Interviewer: The target is the peptidase C39 domain of FapD, a probable functional amyloid protease from Pseudomonas aeruginosa.

Target sequence: QKTDFSCGAAALATILEKAYGAPLDEQAVIQGMLAHADPEIVRTQGFSMLDMKRYVESMGMRARGYRIEAAQLEQLKIPAIVLMEIRGYKHFVVLQRTQGEYVYVGDPALGHKRYALTEFAKGWNGIVFAV

Starting nanobody, numbered sequentially: EVQLVESGGGLVQPGRSLTLSCAASGFTVRTSAMGWYRQAPGKQRELVAAIFFRAEDYADSVKGRFTISRDNAKNSIYLQMNSLRPEDTALYYCAKSNVYGILGLRTGKINYWGQGTQVTVSS

In silico complex, binder last:
Amino acid sequence: QKTDFSCGAAALATILEKAYGAPLDEQAVIQGMLAHADPEIVRTQGFSMLDMKRYVESMGMRARGYRIEAAQLEQLKIPAIVLMEIRGYKHFVVLQRTQGEYVYVGDPALGHKRYALTEFAKGWNGIVFAV
Amino acid sequence: EVQLVESGGGLVQPGRSLTLSCAASGFTVRTSAMGWYRQAPGKQRELVAAIFFRAEDYADSVKGRFTISRDNAKNSIYLQMNSLRPEDTALYYCAKSNVYGILGLRTGKINYWGQGTQVTVSS
Repeated sequence: QKTDFSCGAAALATILEKAYGAPLDEQAVIQGMLAHADPEIVRTQGFSMLDMKRYVESMGMRARGYRIEAAQLEQLKIPAIVLMEIRGYKHFVVLQRTQGEYVYVGDPALGHKRYALTEFAKGWNGIVFAV
Repeated sequence: EVQLVESGGGLVQPGRSLTLSCAASGFTVRTSAMGWYRQAPGKQRELVAAIFFRAEDYADSVKGRFTISRDNAKNSIYLQMNSLRPEDTALYYCAKSNVYGILGLRTGKINYWGQGTQVTVSS
């Protein structure tokens, strides 16, 4: 099982540009995160939420992981990234909105996706990475 | 072609202020890791202040006295130097790192240097 190392950088680049006006593309974010990470660990294991947190903080911004329940997702008012796992595939995706019993995400690999809240909760560890 | 042009150096008395400017061309300062270094005679070049997006960092010896800033419309960075001391005497360089992070300045991964502007603090 492995984390898609580039999808975290892509998700973060999306938030930085759209919410904070920082037009850094995915490659710039990868390079910036590598400056704060052990290259051998990144090469073998990919980037972590801690790597993303360090980079966001190095930009003079705040980032933190929060454990919340699925019912609380609609209460989030700031941009967030979540880690989803479906059938052994781990993906960082941008949380866009909740509406009714559905969760909408921006998946760097698959584009805009919709999940039933119950299905989303099965693949999610309960952590939101808020920027 | 990337160019960094410093200005604003001079001779001043201790306790006075100076503002250094660095006009950049060939890239956009808004998304760049940039900073000021200085080199006193017989010493190694040292980081004074760095800026990247919303982050600023300062050498301990200048905290509270020096302020780095950025003007995106003029594509320039500045160093406001207050309460100057004789030990601030040095050649001051504008610097750019191609690392997308303030750590590029902190670790000395500098890709472009200006020519330097002399600051002399003496009674």

Designer: Every structure and binding effect here comes from computation, not from measurement.

Interviewer: What does p.Tyr100Phe in the nanobody's CDR3 do?

Designer: Predicted binding is weaker, so the start remains our reference, the best design so far. Tyr100 rests against target Leu24 and Ala28, and its backbone hydrogen-bonds to Gln31 and Tyr55. Phenylalanine lacks only the hydroxyl, yet the variant cannot be placed reliably, which those contacts don't explain.

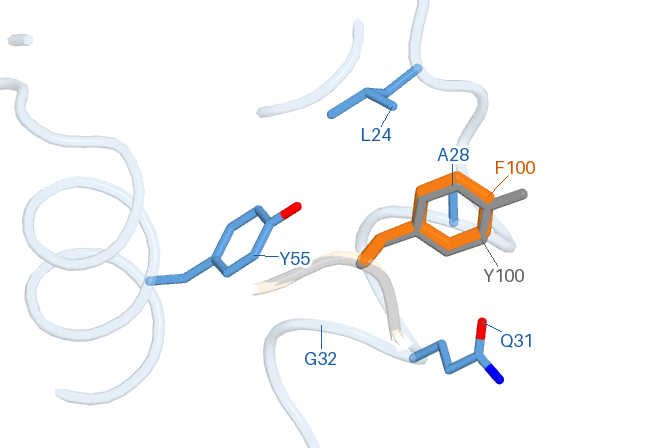
The p.Tyr100Phe site, with the old side chain gray, the new one orange and target residues, including Leu24, Ala28 and Tyr55, blue. The close-ups each come from a single predicted structure, whose polar contacts are dashed; only those that persist from model to model count as bonds in the text.

Interviewer: And p.Arg54Phe, in CDR2?

Designer: It weakens predicted binding. Arg54 touches target Gly60 and makes a backbone-to-backbone hydrogen bond with Met59. Phenylalanine could keep that bond in principle, but the modelled complex is too uncertain to show what changes.

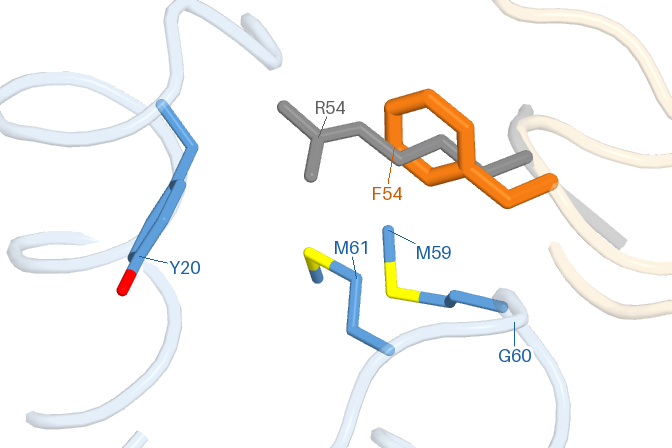
The p.Arg54Phe site beside target Met59, Gly60 and Met61.

Interviewer: What about combining p.Phe52Val in CDR2 with p.Tyr100Pro and p.Leu103Ala in CDR3?

Designer: Predicted binding is again weaker. In the reference, Phe52 meets target Met59, while Leu103 covers target Ala35 and His36. All three side chains shrink, perhaps giving up nonpolar contact, but no dependable arrangement emerges and no single substitution can be blamed.

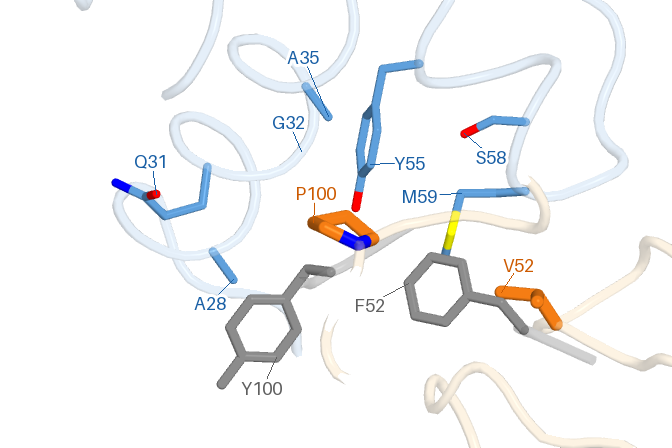
Substitutions p.Tyr100Pro and p.Phe52Val near target Ala28, Tyr55 and Met59.

Interviewer: How does p.Phe52Ile fare alone?

Designer: It also gives weaker predicted binding, leaving the reference unchanged. A smaller, branched side chain replaces the ring against target Met59, and the nanobody's placement becomes doubtful.

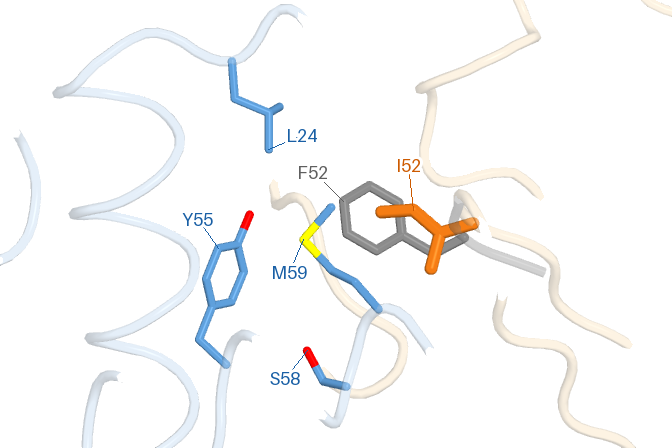
The p.Phe52Ile site with target Tyr55, Ser58 and Met59.

Interviewer: Suppose p.Phe52Ile comes with p.Tyr100Pro and p.Gly101Asn?

Designer: Predicted binding is stronger, and this variant becomes the reference. Ile52 still meets target Met59. Pro100 lies against the target helix at Ala28, Gln31 and Gly32, keeping the backbone bond to Tyr55. Where Gly101 had no steady partner, Asn101 hydrogen-bonds to target His36 and the Gly32 backbone, and touches Ala35 and Tyr55. Binder positions 98 and 100 lose their backbone bonds to target Gln31, and binder Thr31 trades target Pro23 for Ala22. Asparagine's polar amide plausibly helps, but this variant doesn't isolate it.

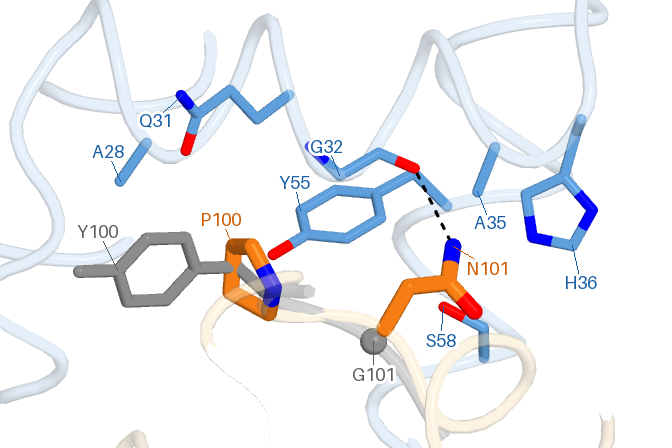
Substitutions p.Tyr100Pro and p.Gly101Asn facing target Gly32, His36 and Tyr55.

Interviewer: From there, what does p.Pro100His do?

Designer: Predicted binding is far weaker, so proline stays. With histidine, no trustworthy complex emerges. Proline's compact ring restricts the backbone, and may hold this version of CDR3 against target Ala28, Gln31 and Gly32.

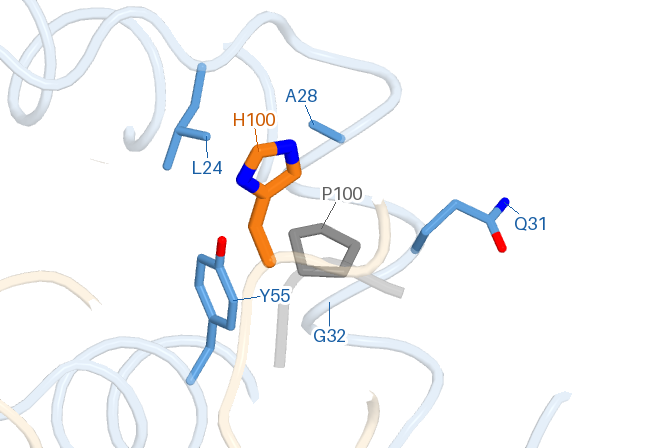
The p.Pro100His site with target Ala28, Gln31 and Gly32.

Interviewer: And p.Leu103Val?

Designer: That weakens predicted binding and is dropped. The shorter valine still reaches target Ala35 and His36. Binder Asn101 loses its packing against target His36 but gains a hydrogen bond to Ser58, and binder Arg54 picks up target Met61. These mixed changes offer no clear cause.

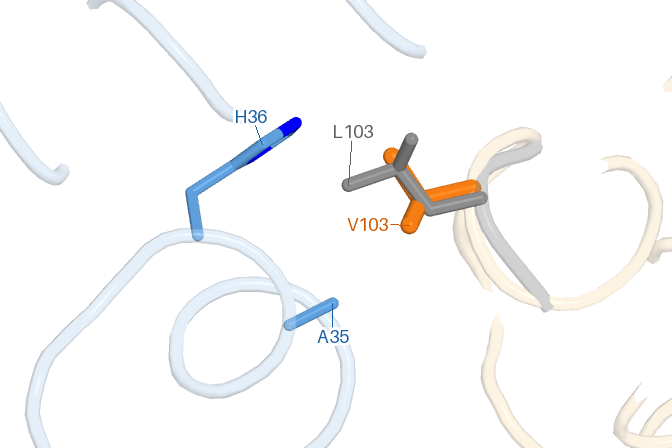
The p.Leu103Val site beside target Ala35 and His36.

Interviewer: What happens with p.Arg30Thr in CDR1, plus p.Arg54Ser and p.Asn101Gly?

Designer: Predicted binding is much weaker, and none is kept. The variant lacks both Arg30, which hydrogen-bonds to the backbone of target Gly21, and the Asn101 side chain, which bonds to target Gly32 and His36. Its placement is unreliable, and the three effects can't be separated.

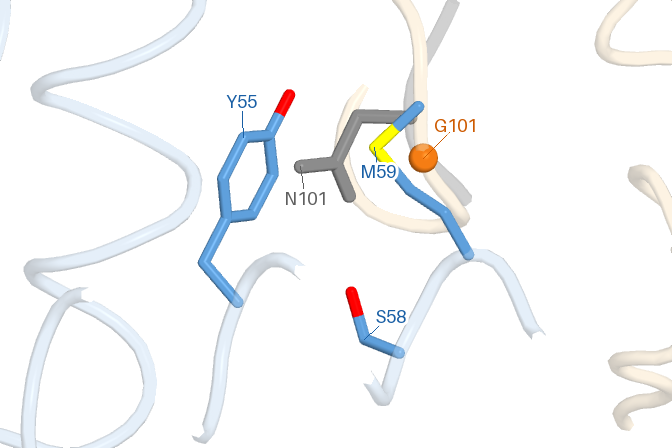
The p.Asn101Gly site near target Tyr55, Ser58 and Met59, with the old binder overlaid on the new pose.

Interviewer: What about p.Arg30Ile?

Designer: It strengthens predicted binding, giving a new reference. The hydrogen bond to target Gly21 gives way to contact with Pro23, in the same loop. Binder Thr31 also regains that proline, and binder Asn101 bonds to target Ser58. A nonpolar side chain may suit the proline ring better than a long, charged one.

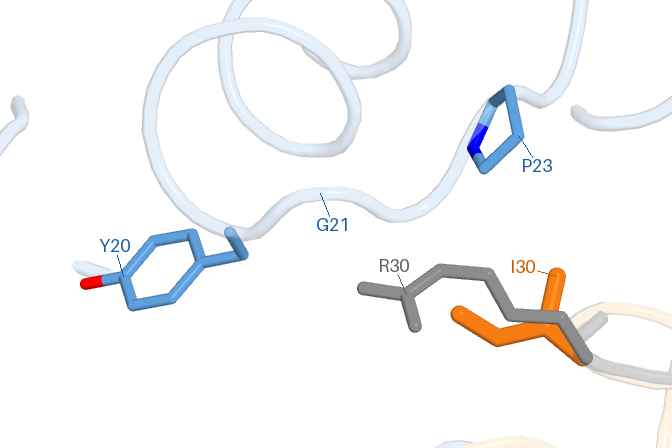
The p.Arg30Ile site with target Tyr20, Gly21 and Pro23.

Interviewer: And p.Ile52Asp, p.Arg54Leu and p.Ile102Tyr together?

Designer: Predicted binding is far weaker, so the reference stands. Binder Ile102 only grazes target Ser58, whereas positions 52 and 54 both engage target Met59. Putting a charged aspartate against methionine could be costly, but with three substitutions and no credible structure, that is conjecture.

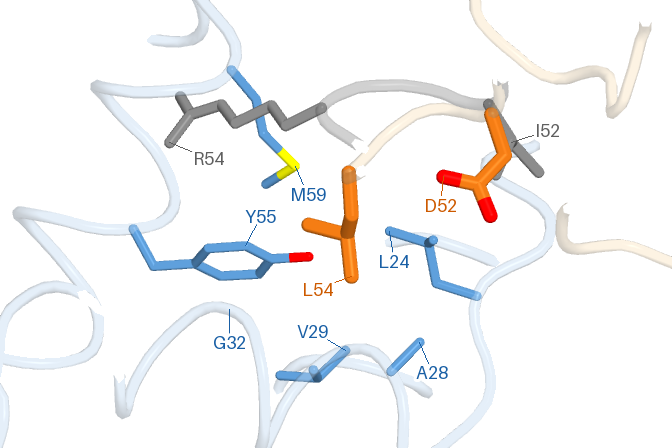
Substitutions p.Arg54Leu and p.Ile52Asp near target Leu24, Tyr55 and Met59, with the old binder overlaid on the new pose.

Interviewer: How does p.Leu103Val behave now that Ile30 is present?

Designer: Predicted binding is about the same, and leucine stays. Valine touches target Ala35 but no longer His36. Its earlier penalty doesn't recur, so the effect seems to depend on the surrounding design.

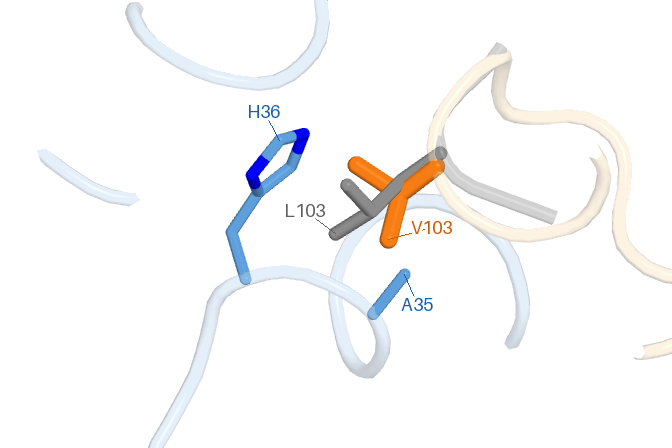
Substitution p.Leu103Val with target Ala35 and His36.

Interviewer: What does p.Glu56Ile in CDR2 do?

Designer: It leaves predicted binding essentially unchanged and isn't carried forward. Neither side chain has a steady partner on the target, although binder Arg54 gains contact with target Met61.

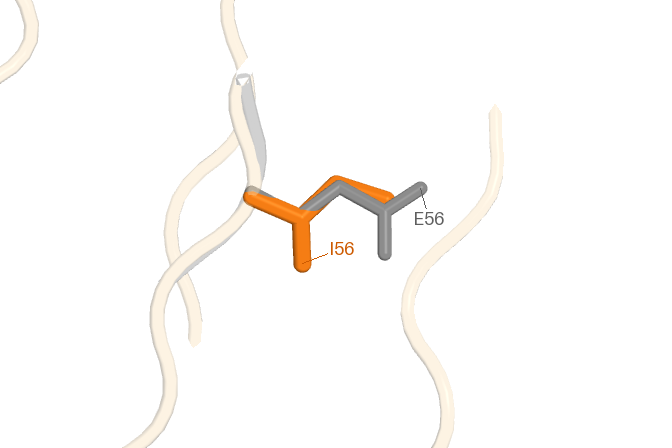
The p.Glu56Ile site, with no target residue close enough to draw.

Interviewer: And p.Asn101Thr?

Designer: Predicted binding holds level, and the reference keeps asparagine. Threonine gives up target Gly32 and Ala35, but still hydrogen-bonds to His36 and Ser58 and touches Tyr55. Those shared contacts may be the important ones, within reach of either small polar side chain.

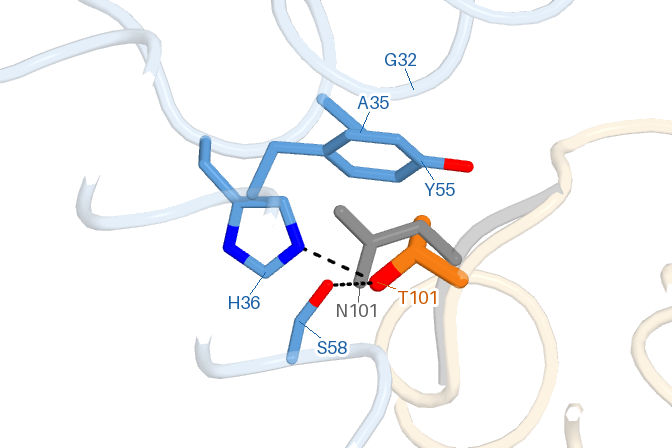
The p.Asn101Thr site among target His36, Tyr55 and Ser58.

Interviewer: What comes of p.Ile52Tyr, p.Pro100Ile and p.Leu103Trp?

Designer: Much weaker predicted binding, so all are dropped. Tyr52 keeps target Met59 and adds a hydrogen bond to Tyr55, while Trp103 exchanges target Ala35 for Ser58. However, Ile100 retains only target Ala28, and binder Asn101 loses its bonds to target Gly32 and His36. Together, the bulkier residues may push CDR3 out of position on that helix.

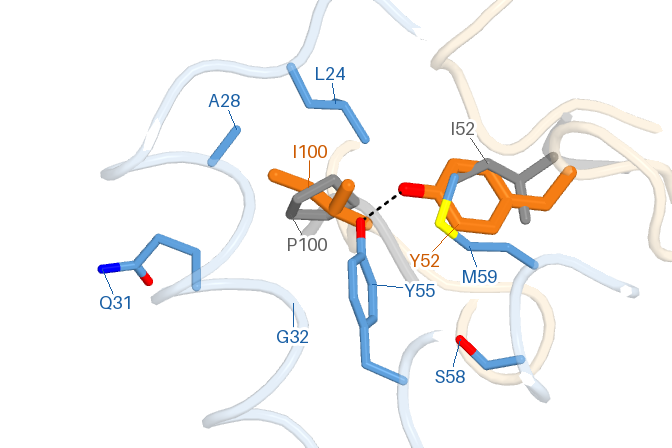
Substitutions p.Pro100Ile and p.Ile52Tyr near target Ala28, Tyr55 and Met59.

Interviewer: What about p.Gly104Ala in CDR3?

Designer: Predicted binding is stronger, making this the reference. Neither residue steadily touches the target, but binder Pro100 now reaches target Leu24. Alanine allows fewer backbone shapes than glycine, so it may help indirectly by steadying the loop.

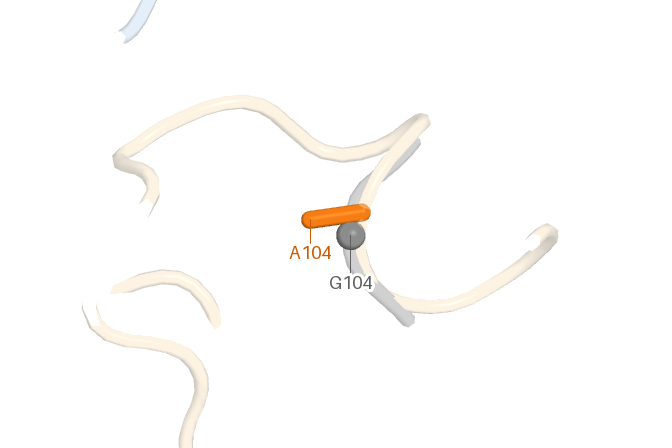
The p.Gly104Ala site, with no target residue near enough to show.

Interviewer: And p.Thr31Tyr in CDR1?

Designer: That gives weaker predicted binding, so threonine stays. Thr31 nestles against target Ala22, Pro23 and Leu24. Tyrosine gains a hydrogen bond to the target's Tyr20 backbone but loses Leu24. Binder Phe53 also loses target Tyr20 and Ala22, and binder Ala55 loses its backbone bond to target Met59, suggesting that the large ring displaces CDR2.

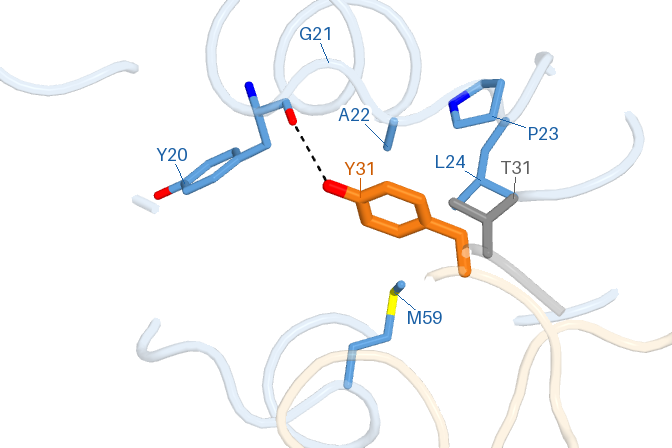
The p.Thr31Tyr site along target Tyr20 through Leu24.

Interviewer: How does p.Val99Asn in CDR3 fare?

Designer: Predicted binding hardly moves, and valine remains. Val99 only brushes target Gln31, Gly32 and Ala35. Asparagine sits more firmly against that glutamine, but binder Leu103 loses target Ala35 and His36, possibly cancelling the gain.

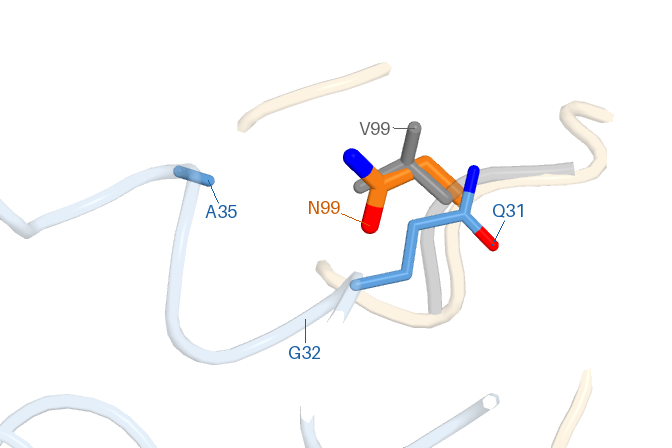
The p.Val99Asn site with target Gln31, Gly32 and Ala35.

Interviewer: Which design ranks best overall?

Designer: The one carrying p.Arg30Ile, p.Phe52Ile, p.Tyr100Pro, p.Gly101Asn and p.Gly104Ala. Its predicted binding is far stronger than the start's, with moderate confidence in the modelled interface.

Its sequence is: EVQLVESGGGLVQPGRSLTLSCAASGFTVITSAMGWYRQAPGKQRELVAAIIFRAEDYADSVKGRFTISRDNAKNSIYLQMNSLRPEDTALYYCAKSNVPNILALRTGKINYWGQGTQVTVSS

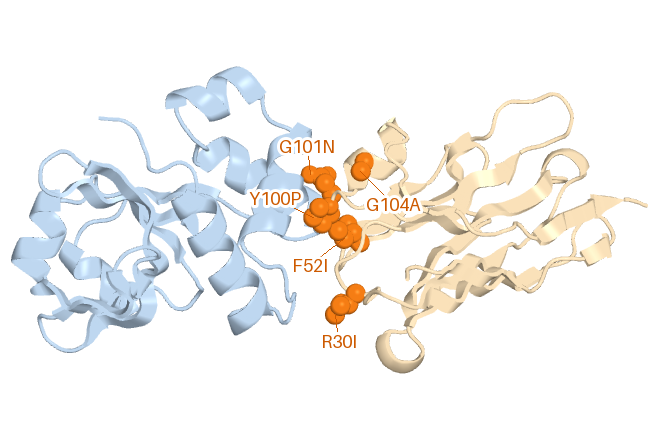
The final complex, with the target pale blue, the binder pale orange and side chains that differ from the start as orange spheres.

Interviewer: So what does this target want from a binder?

Designer: The predictions favor a compact, restrained CDR3 against the target's helices. That means proline at 100, beside target Leu24, Ala28, Gln31 and Gly32, and a small polar residue at 101, asparagine or threonine, bonding to target His36 and Ser58. Leucine at 103 is the safer partner for target Ala35 and His36, and alanine is preferred to glycine at 104.

In CDR2, the favored design surrounds target Met59 with nonpolar Ile52 and Phe53 and with backbone hydrogen bonds from Arg54 and Ala55, though isoleucine fares well only alongside the CDR3 substitutions. In CDR1, the predictions favor nonpolar isoleucine at 30 and small threonine at 31, near the target's Pro23 loop.

They argue against tyrosine at 31, phenylalanine at 54 and histidine at 100. Less certainly, since these appear only in combinations, they also disfavor a charge at 52 and added bulk across 52, 100 and 103.